# Reading a nanobody interface, edit by edit

The surface this nanobody covers is made of helices and neighbouring loops on a transcriptional regulator from the Patescibacteria group, possibly one domain of a larger protein. It mixes hydrophobic side chains with polar and charged ones.

Target sequence: MTTLVRPSKSCILLKRLGRNIRRVRKQKTLSQYKLADLFHINRSYLAEVEKGKENPTVKFLYKIAKVMRVKVEELTENM

Starting nanobody (VHH): QVQLVESGGGSVQAGGSLRLSCAASGSTISDYIMAWFRQAPGKGREGVAVIDASANYADAVKGRFTISQDNAKNTLYLQMNSLKPEDTAMYYCAAGKLAMSAKYLFDPSFYAYWGQGTQVTVSS

Here is the predicted structure of the unmutated complex.
Amino acid sequence: MTTLVRPSKSCILLKRLGRNIRRVRKQKTLSQYKLADLFHINRSYLAEVEKGKENPTVKFLYKIAKVMRVKVEELTENM
Amino acid sequence: QVQLVESGGGSVQAGGSLRLSCAASGSTISDYIMAWFRQAPGKGREGVAVIDASANYADAVKGRFTISQDNAKNTLYLQMNSLKPEDTAMYYCAAGKLAMSAKYLFDPSFYAYWGQGTQVTVSS
């Protein structure tokens, strides 16, 4: 979705998404290591997503929201 | 960890239809990015259709092919209509981990699990 826009806009959207994921994770008092372990993913992948340097799949977003017990909309707000 | 077996291939005349199935076992397909790839003789594998929450298609098949999945049957489908000779290829079912880049959904190197393939031959 966001990658079909000019590169500067998609970079901004990925950074906003990453900040939202980090914010929600910290609100749940989860370290990157703990969340990656619960999700069964590589921690460095999660770190790159939080930095906005990785373009995650939509299914990844739904599953990480479920693991953190929030709605996916909380991860996409202010985008 | 997921095993994939394709079926439904065969020979048809141009304009015909086929429906491919990919039965999965060992894991549930809802935990993966599920895709169809194809490989014509002497060419590399190319992405055809991918489900990432919604269906995504290569330009060459858009409007003619429909990818779907039935989570209760743990089965992925590819409905192929208006088939052309250019669609002749070995068709593969593939599964990728959710932790992949969305920009590589059509890149076969990012899929870890593959079926053996089913041949589709379209004659003019």

All structures and changes in binding described here are computational predictions, unconfirmed by measurement. Residues are numbered sequentially along each chain, without an antibody numbering scheme. Every edit is made in the binder and judged against the incumbent, the best design so far.

## Trial 1: S30N

The binder's Ser30, in CDR1, hydrogen bonds through its backbone to the target's Lys59. With asparagine here, the design ranks about the same, so the incumbent stays. Asn30 keeps that bond and adds one to the target's Lys63, while the binder's Ala102 stops packing on the target's Asn55. A backbone contact probably depends little on the side chain.

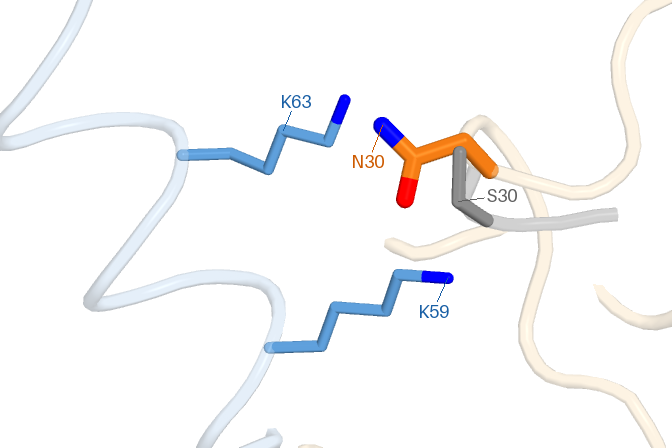
S30N near the target's Lys59 and Lys63, with the old side chain gray, the new one orange and target residues blue. Dashes in these pictures mark polar contacts in a single prediction; only those that persist from model to model count as bonds in the text.

## Trial 2: S30N and N56Y

S30N returns at the backbone contact with the target's Lys59, joined by N56Y at a CDR2 position with no steady target contact. The pair ranks worse, and the model cannot place the binder confidently. Since S30N alone was neutral, the tyrosine or the combination may be responsible, but the contacts do not say how.

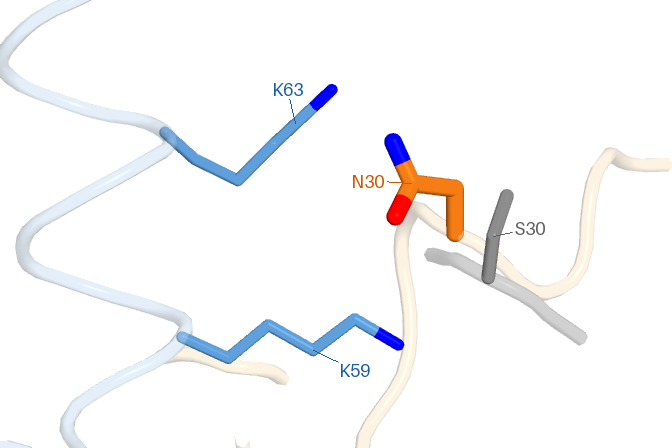
S30N beside the target's Lys59 and Lys63.

## Trial 3: D52E

Asp52, in CDR2, packs on the target's Thr57 and Val58 and hydrogen bonds to the backbone of its Val58 and Lys59. Lengthening it to glutamate is predicted to impair binding severely, and no reliable pose emerges. Those target residues begin a helix, where exposed backbone NH groups suit a carboxylate. One extra methylene probably carries the charge out of position.

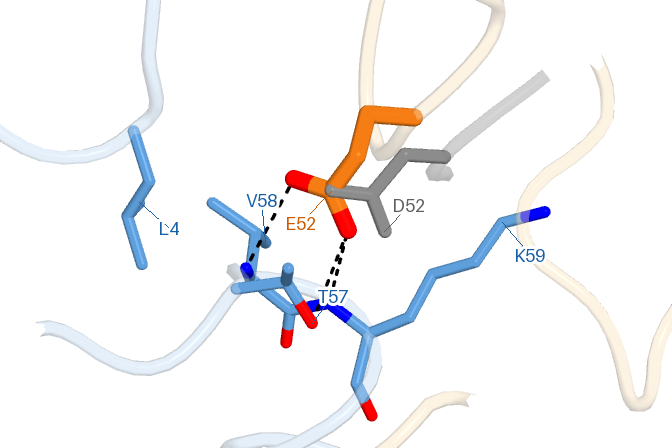
D52E with the target's Leu4, Thr57, Val58 and Lys59.

## Trial 4: L98H and S101F

Both edits fall in CDR3. Leu98 packs on the target's Lys59, Phe60 and Lys63 and bonds through its backbone to Thr57, while Ser101 hydrogen bonds to the target's Glu54. The predicted effect is strongly negative, with the pose uncertain. Histidine makes a greasy contact polar and phenylalanine removes a hydroxyl, so either could be at fault.

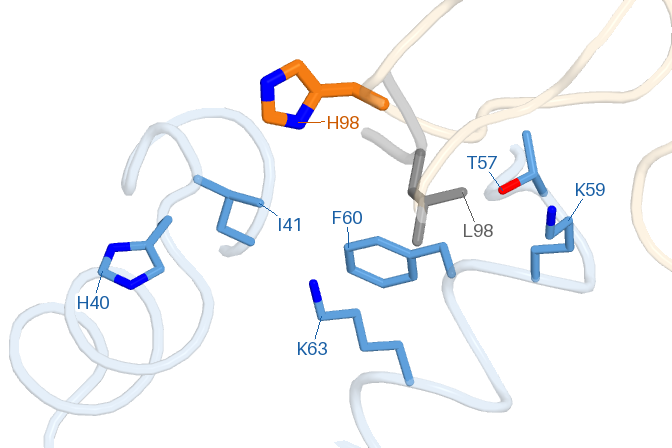
L98H, overlaid on the earlier pose, among target residues including Thr57, Lys59, Phe60 and Lys63.

## Trial 5: D52R

Arginine replaces Asp52, which bonds to the backbone of the target's Val58 and Lys59. This design ranks far worse and lacks a dependable pose. A long, positive hydrogen-bond donor is probably a poor match for a helix end that offers donors of its own.

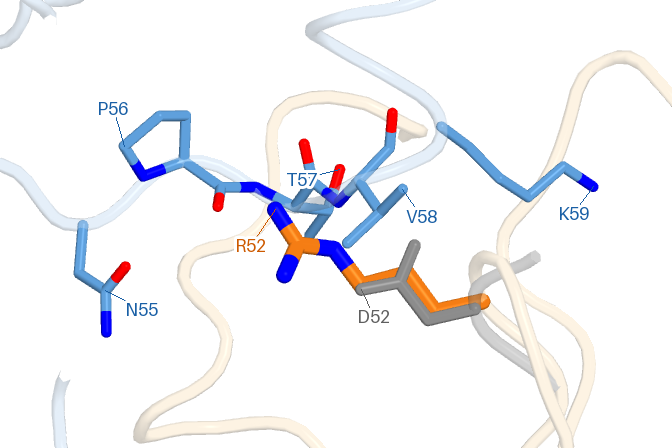
D52R, overlaid on the earlier pose, beside the target's Asn55 through Lys59.

## Trial 6: S30N and F110K

S30N, at the backbone bond to the target's Lys59, is now paired with F110K in CDR3, where Phe110 has no steady target contact. Together they are expected to enhance affinity, and both enter the new incumbent. Asn30 keeps the bond, and Lys110 makes no lasting contact either. The neutral result for S30N alone points to Lys110 or the pairing, though the contacts leave the gain unexplained.

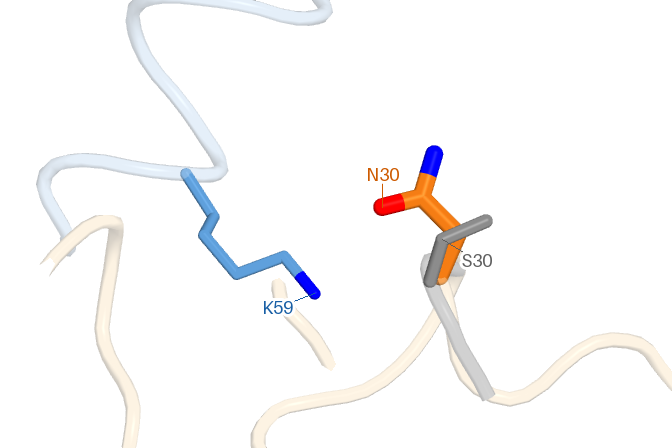
S30N next to the target's Lys59.

## Trial 7: I33L and D52N

Ile33, in CDR1, packs on the target's Thr57 and Lys59, while Asp52 holds the nearby target backbone. Changing them to leucine and asparagine is predicted to impair binding greatly, and the binder's placement becomes uncertain. Both swaps preserve size, but one moves a branch point and the other removes a charge. Their effects cannot be separated here.

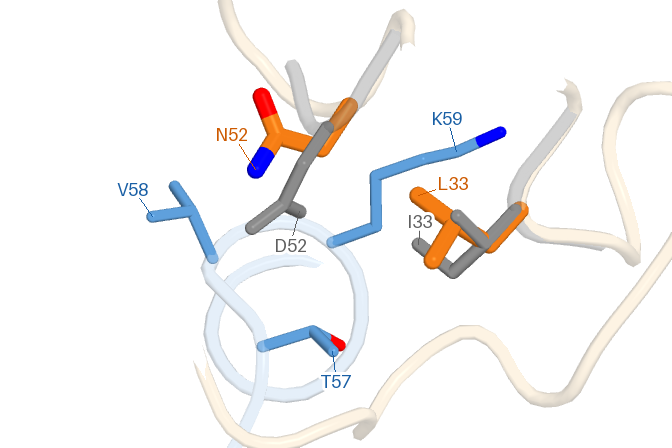
D52N and I33L, overlaid on the earlier pose, with the target's Thr57, Val58 and Lys59.

## Trial 8: N30R and A99P

Asn30 makes the backbone bond to the target's Lys59, and Ala99, in CDR3, packs on the target's Ile41 and Tyr45. With arginine and proline in their places, the design ranks far worse and has no trustworthy pose. Proline may distort the loop, or arginine may be repelled by the target's lysines.

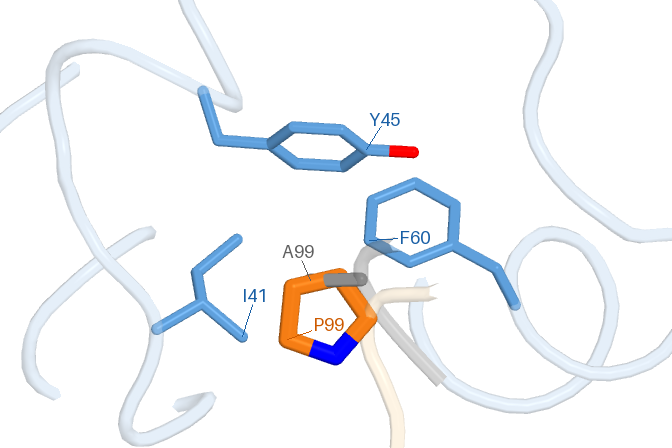
A99P beside the target's Ile41, Tyr45 and Phe60.

## Trial 9: N56Y

N56Y is now tried alone, at the CDR2 asparagine that has no steady partner on the target. The predicted effect is neutral, and the edit is not kept. Tyr56 finds no partner either, although the binder's Ala99 gains packing on the target's Phe60. Tyrosine is therefore not always costly here, and the result of trial 2 may depend on the surrounding sequence.

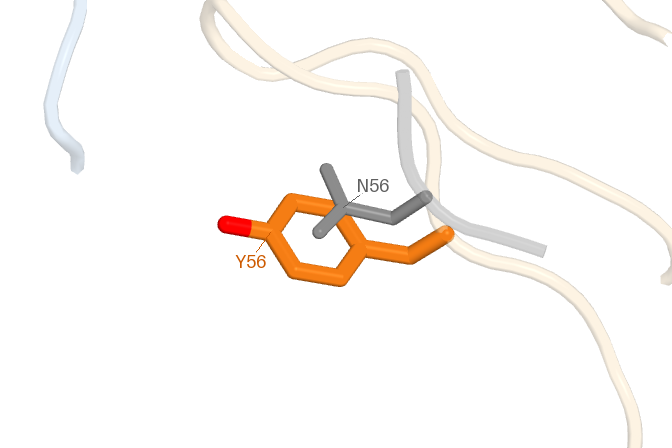
N56Y, with no target residue close enough to draw.

## Trial 10: D31L

In the incumbent, Asp31 of CDR1 forms a salt bridge with the target's Lys63. Substituting leucine is expected to reduce affinity sharply. The bridge disappears, and Leu31 only grazes the target's Lys59. Leucine is close to aspartate in size, so the lost negative charge is the likely cause.

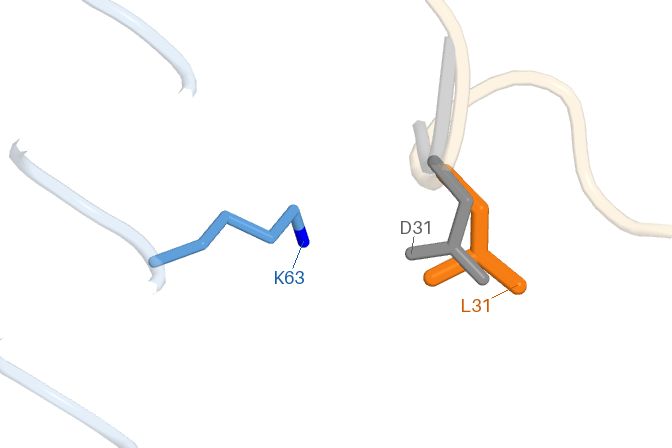
D31L near the target's Lys63.

## Trial 11: L105F

Leu105, in CDR3, makes only glancing contact with the target's Thr57. Phenylalanine at this position ranks far worse, and the model settles on no clear pose. So light a contact does not explain the loss, though the larger ring might disturb the packing of the loop itself.

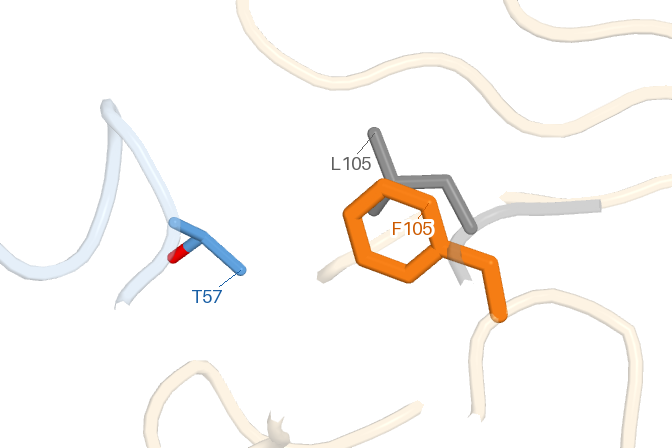
L105F near the target's Thr57.

## Trial 12: D52E

D52E is tried again on the current incumbent, where Asp52 still bonds to the backbone of the target's Val58 and Lys59. The predicted effect is again strongly negative, without a convincing pose. Seeing this in two backgrounds supports the inference that charge is not enough without the right reach.

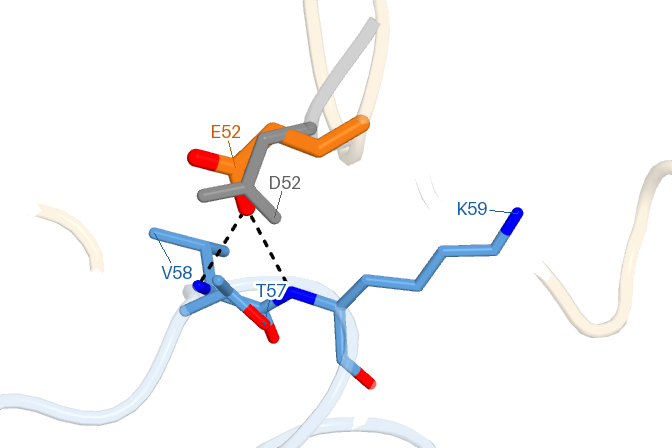
D52E with the target's Thr57, Val58 and Lys59.

## Trial 13: K103N

Lys103, in CDR3, just brushes the target's Asn55. Shortening it to asparagine is predicted to improve binding, and the edit joins the incumbent. Asn103 hydrogen bonds to that same target residue. A short amide, able both to donate and to accept, probably suits this partner better than a long, flexible lysine.

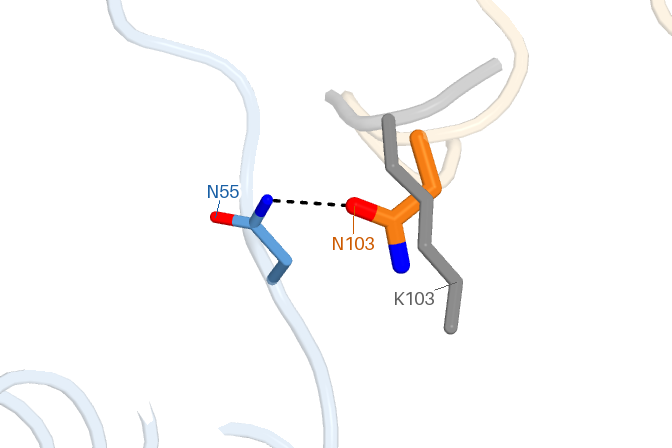
K103N beside the target's Asn55.

## Trial 14: L98E

Glutamate replaces Leu98, which lies against the target's Lys59, Phe60 and Lys63 and makes a backbone bond to Thr57. The design ranks far worse. Yet Glu98 keeps all those contacts and adds a salt bridge with the target's Lys63. Stripping water from a carboxylate beside an aromatic ring probably costs more than the bridge repays, so an added contact need not be a gain.

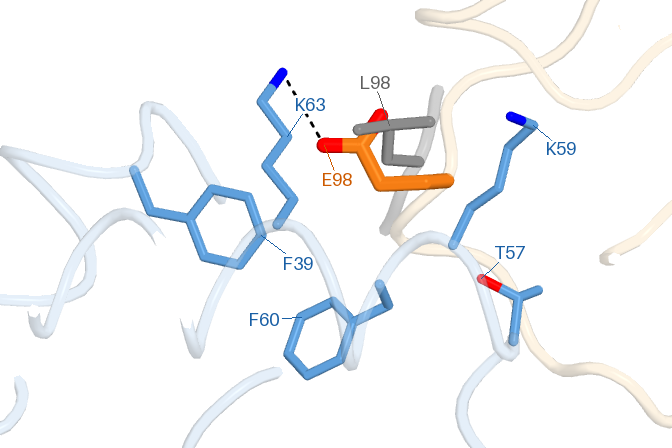
L98E among the target's Phe39, Thr57, Lys59, Phe60 and Lys63.

## Trial 15: L98K and A102E

Leu98, packed against the target's Phe60 and two lysines, becomes lysine. Ala102, which packs on the target's Asn55 and Thr57 and bonds backbone to backbone with Asn55, becomes glutamate. A large drop in affinity is expected, and the pose is unresolved. Either edit could be responsible, since each puts a long, charged side chain into a close nonpolar contact.

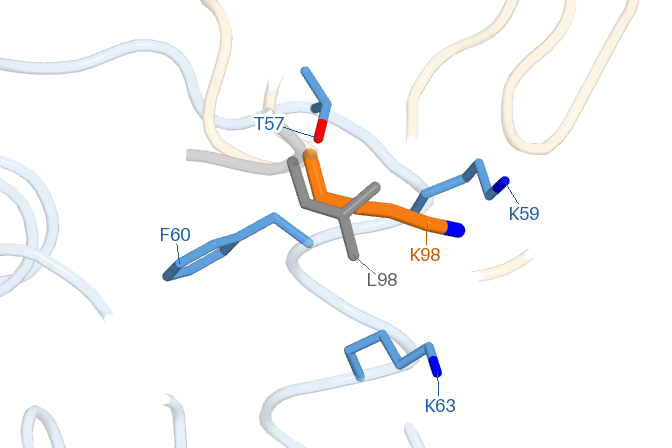
L98K, overlaid on the earlier pose, with the target's Thr57, Lys59, Phe60 and Lys63.

## Trial 16: D52A and S101G

These edits trim Asp52, which bonds to the target's helix backbone, and Ser101, which bonds to the target's Glu54. They are predicted to impair binding heavily, leaving no credible pose. Neither new residue can make side-chain hydrogen bonds, a plausible cause, though the share of each is unknown.

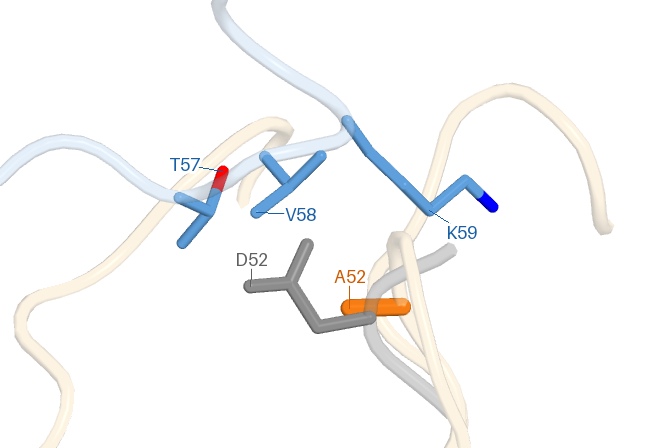
D52A, overlaid on the earlier pose, with the target's Thr57, Val58 and Lys59.

## Trial 17: S101H

Here Ser101 alone changes, with histidine taking over its contact to the target's Glu54. The result ranks far worse. His101 packs on the target's Glu54 and Asn55, but the hydrogen bond is gone. This suggests that a small, well-placed hydroxyl is worth more here than extra bulk.

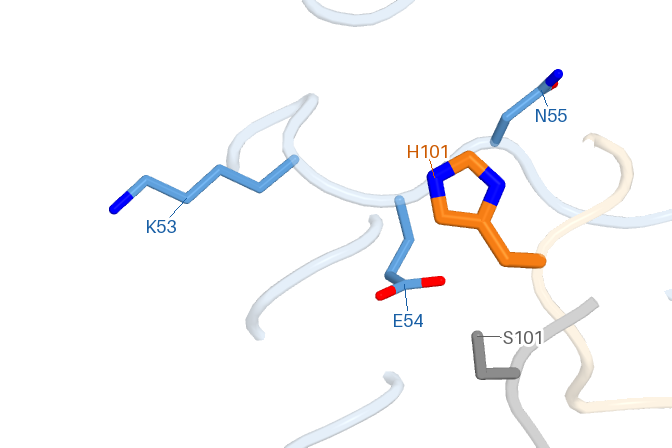
S101H beside the target's Lys53, Glu54 and Asn55.

## Trial 18: D52T and S101L

Threonine replaces Asp52 at the backbone of the target's Val58 and Lys59, and leucine replaces Ser101 at the target's Glu54. The predicted effect is large and negative, with the binder's position in doubt. Threonine lacks the carboxylate and leucine the hydroxyl, so both polar anchors are probably compromised.

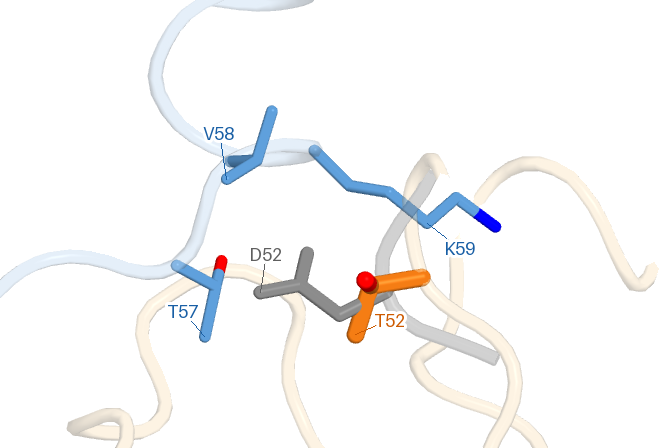
D52T, overlaid on the earlier pose, with the target's Thr57, Val58 and Lys59.

## The final design

The best design is the incumbent from trial 13, carrying S30N, K103N and F110K. It ranks far better than the start, and its predicted interface is moderately confident.

Final sequence: QVQLVESGGGSVQAGGSLRLSCAASGSTINDYIMAWFRQAPGKGREGVAVIDASANYADAVKGRFTISQDNAKNTLYLQMNSLKPEDTAMYYCAAGKLAMSANYLFDPSKYAYWGQGTQVTVSS

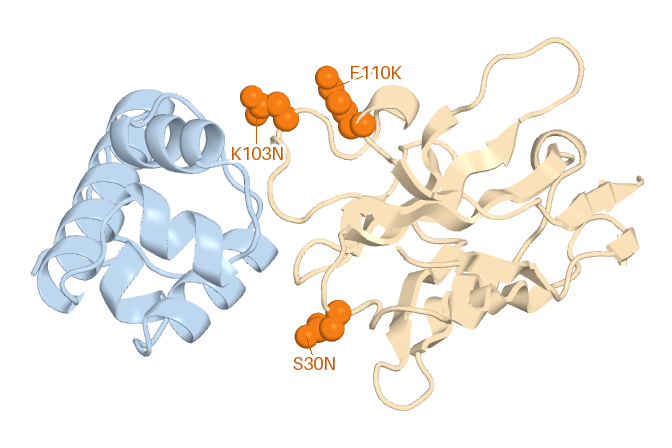
The whole final complex, with the target pale blue, the binder pale orange and the side chains that differ from the start as orange spheres.

## What this target wants from a binder

The predictions favor a short carboxylate at binder position 52, facing the backbone of the target's Val58 and Lys59, and aspartate at 31 to pair with the target's Lys63. In CDR3 they favor hydrophobic Leu98 against the target's Phe60, the small hydroxyl of Ser101 for its Glu54, and the amide of Asn103 for its Asn55.

The binder's Ile33, Ala99 and Ala102 supply close packing, although they were only changed alongside other residues. Positions 30, 32 and 100 contribute backbone bonds. Lys110 accompanies a predicted gain, for reasons the interface does not reveal.

The predictions argue against lengthening Asp52 or reversing its charge, making position 31 hydrophobic, placing charge at 98, and adding bulky rings at 101 or 105.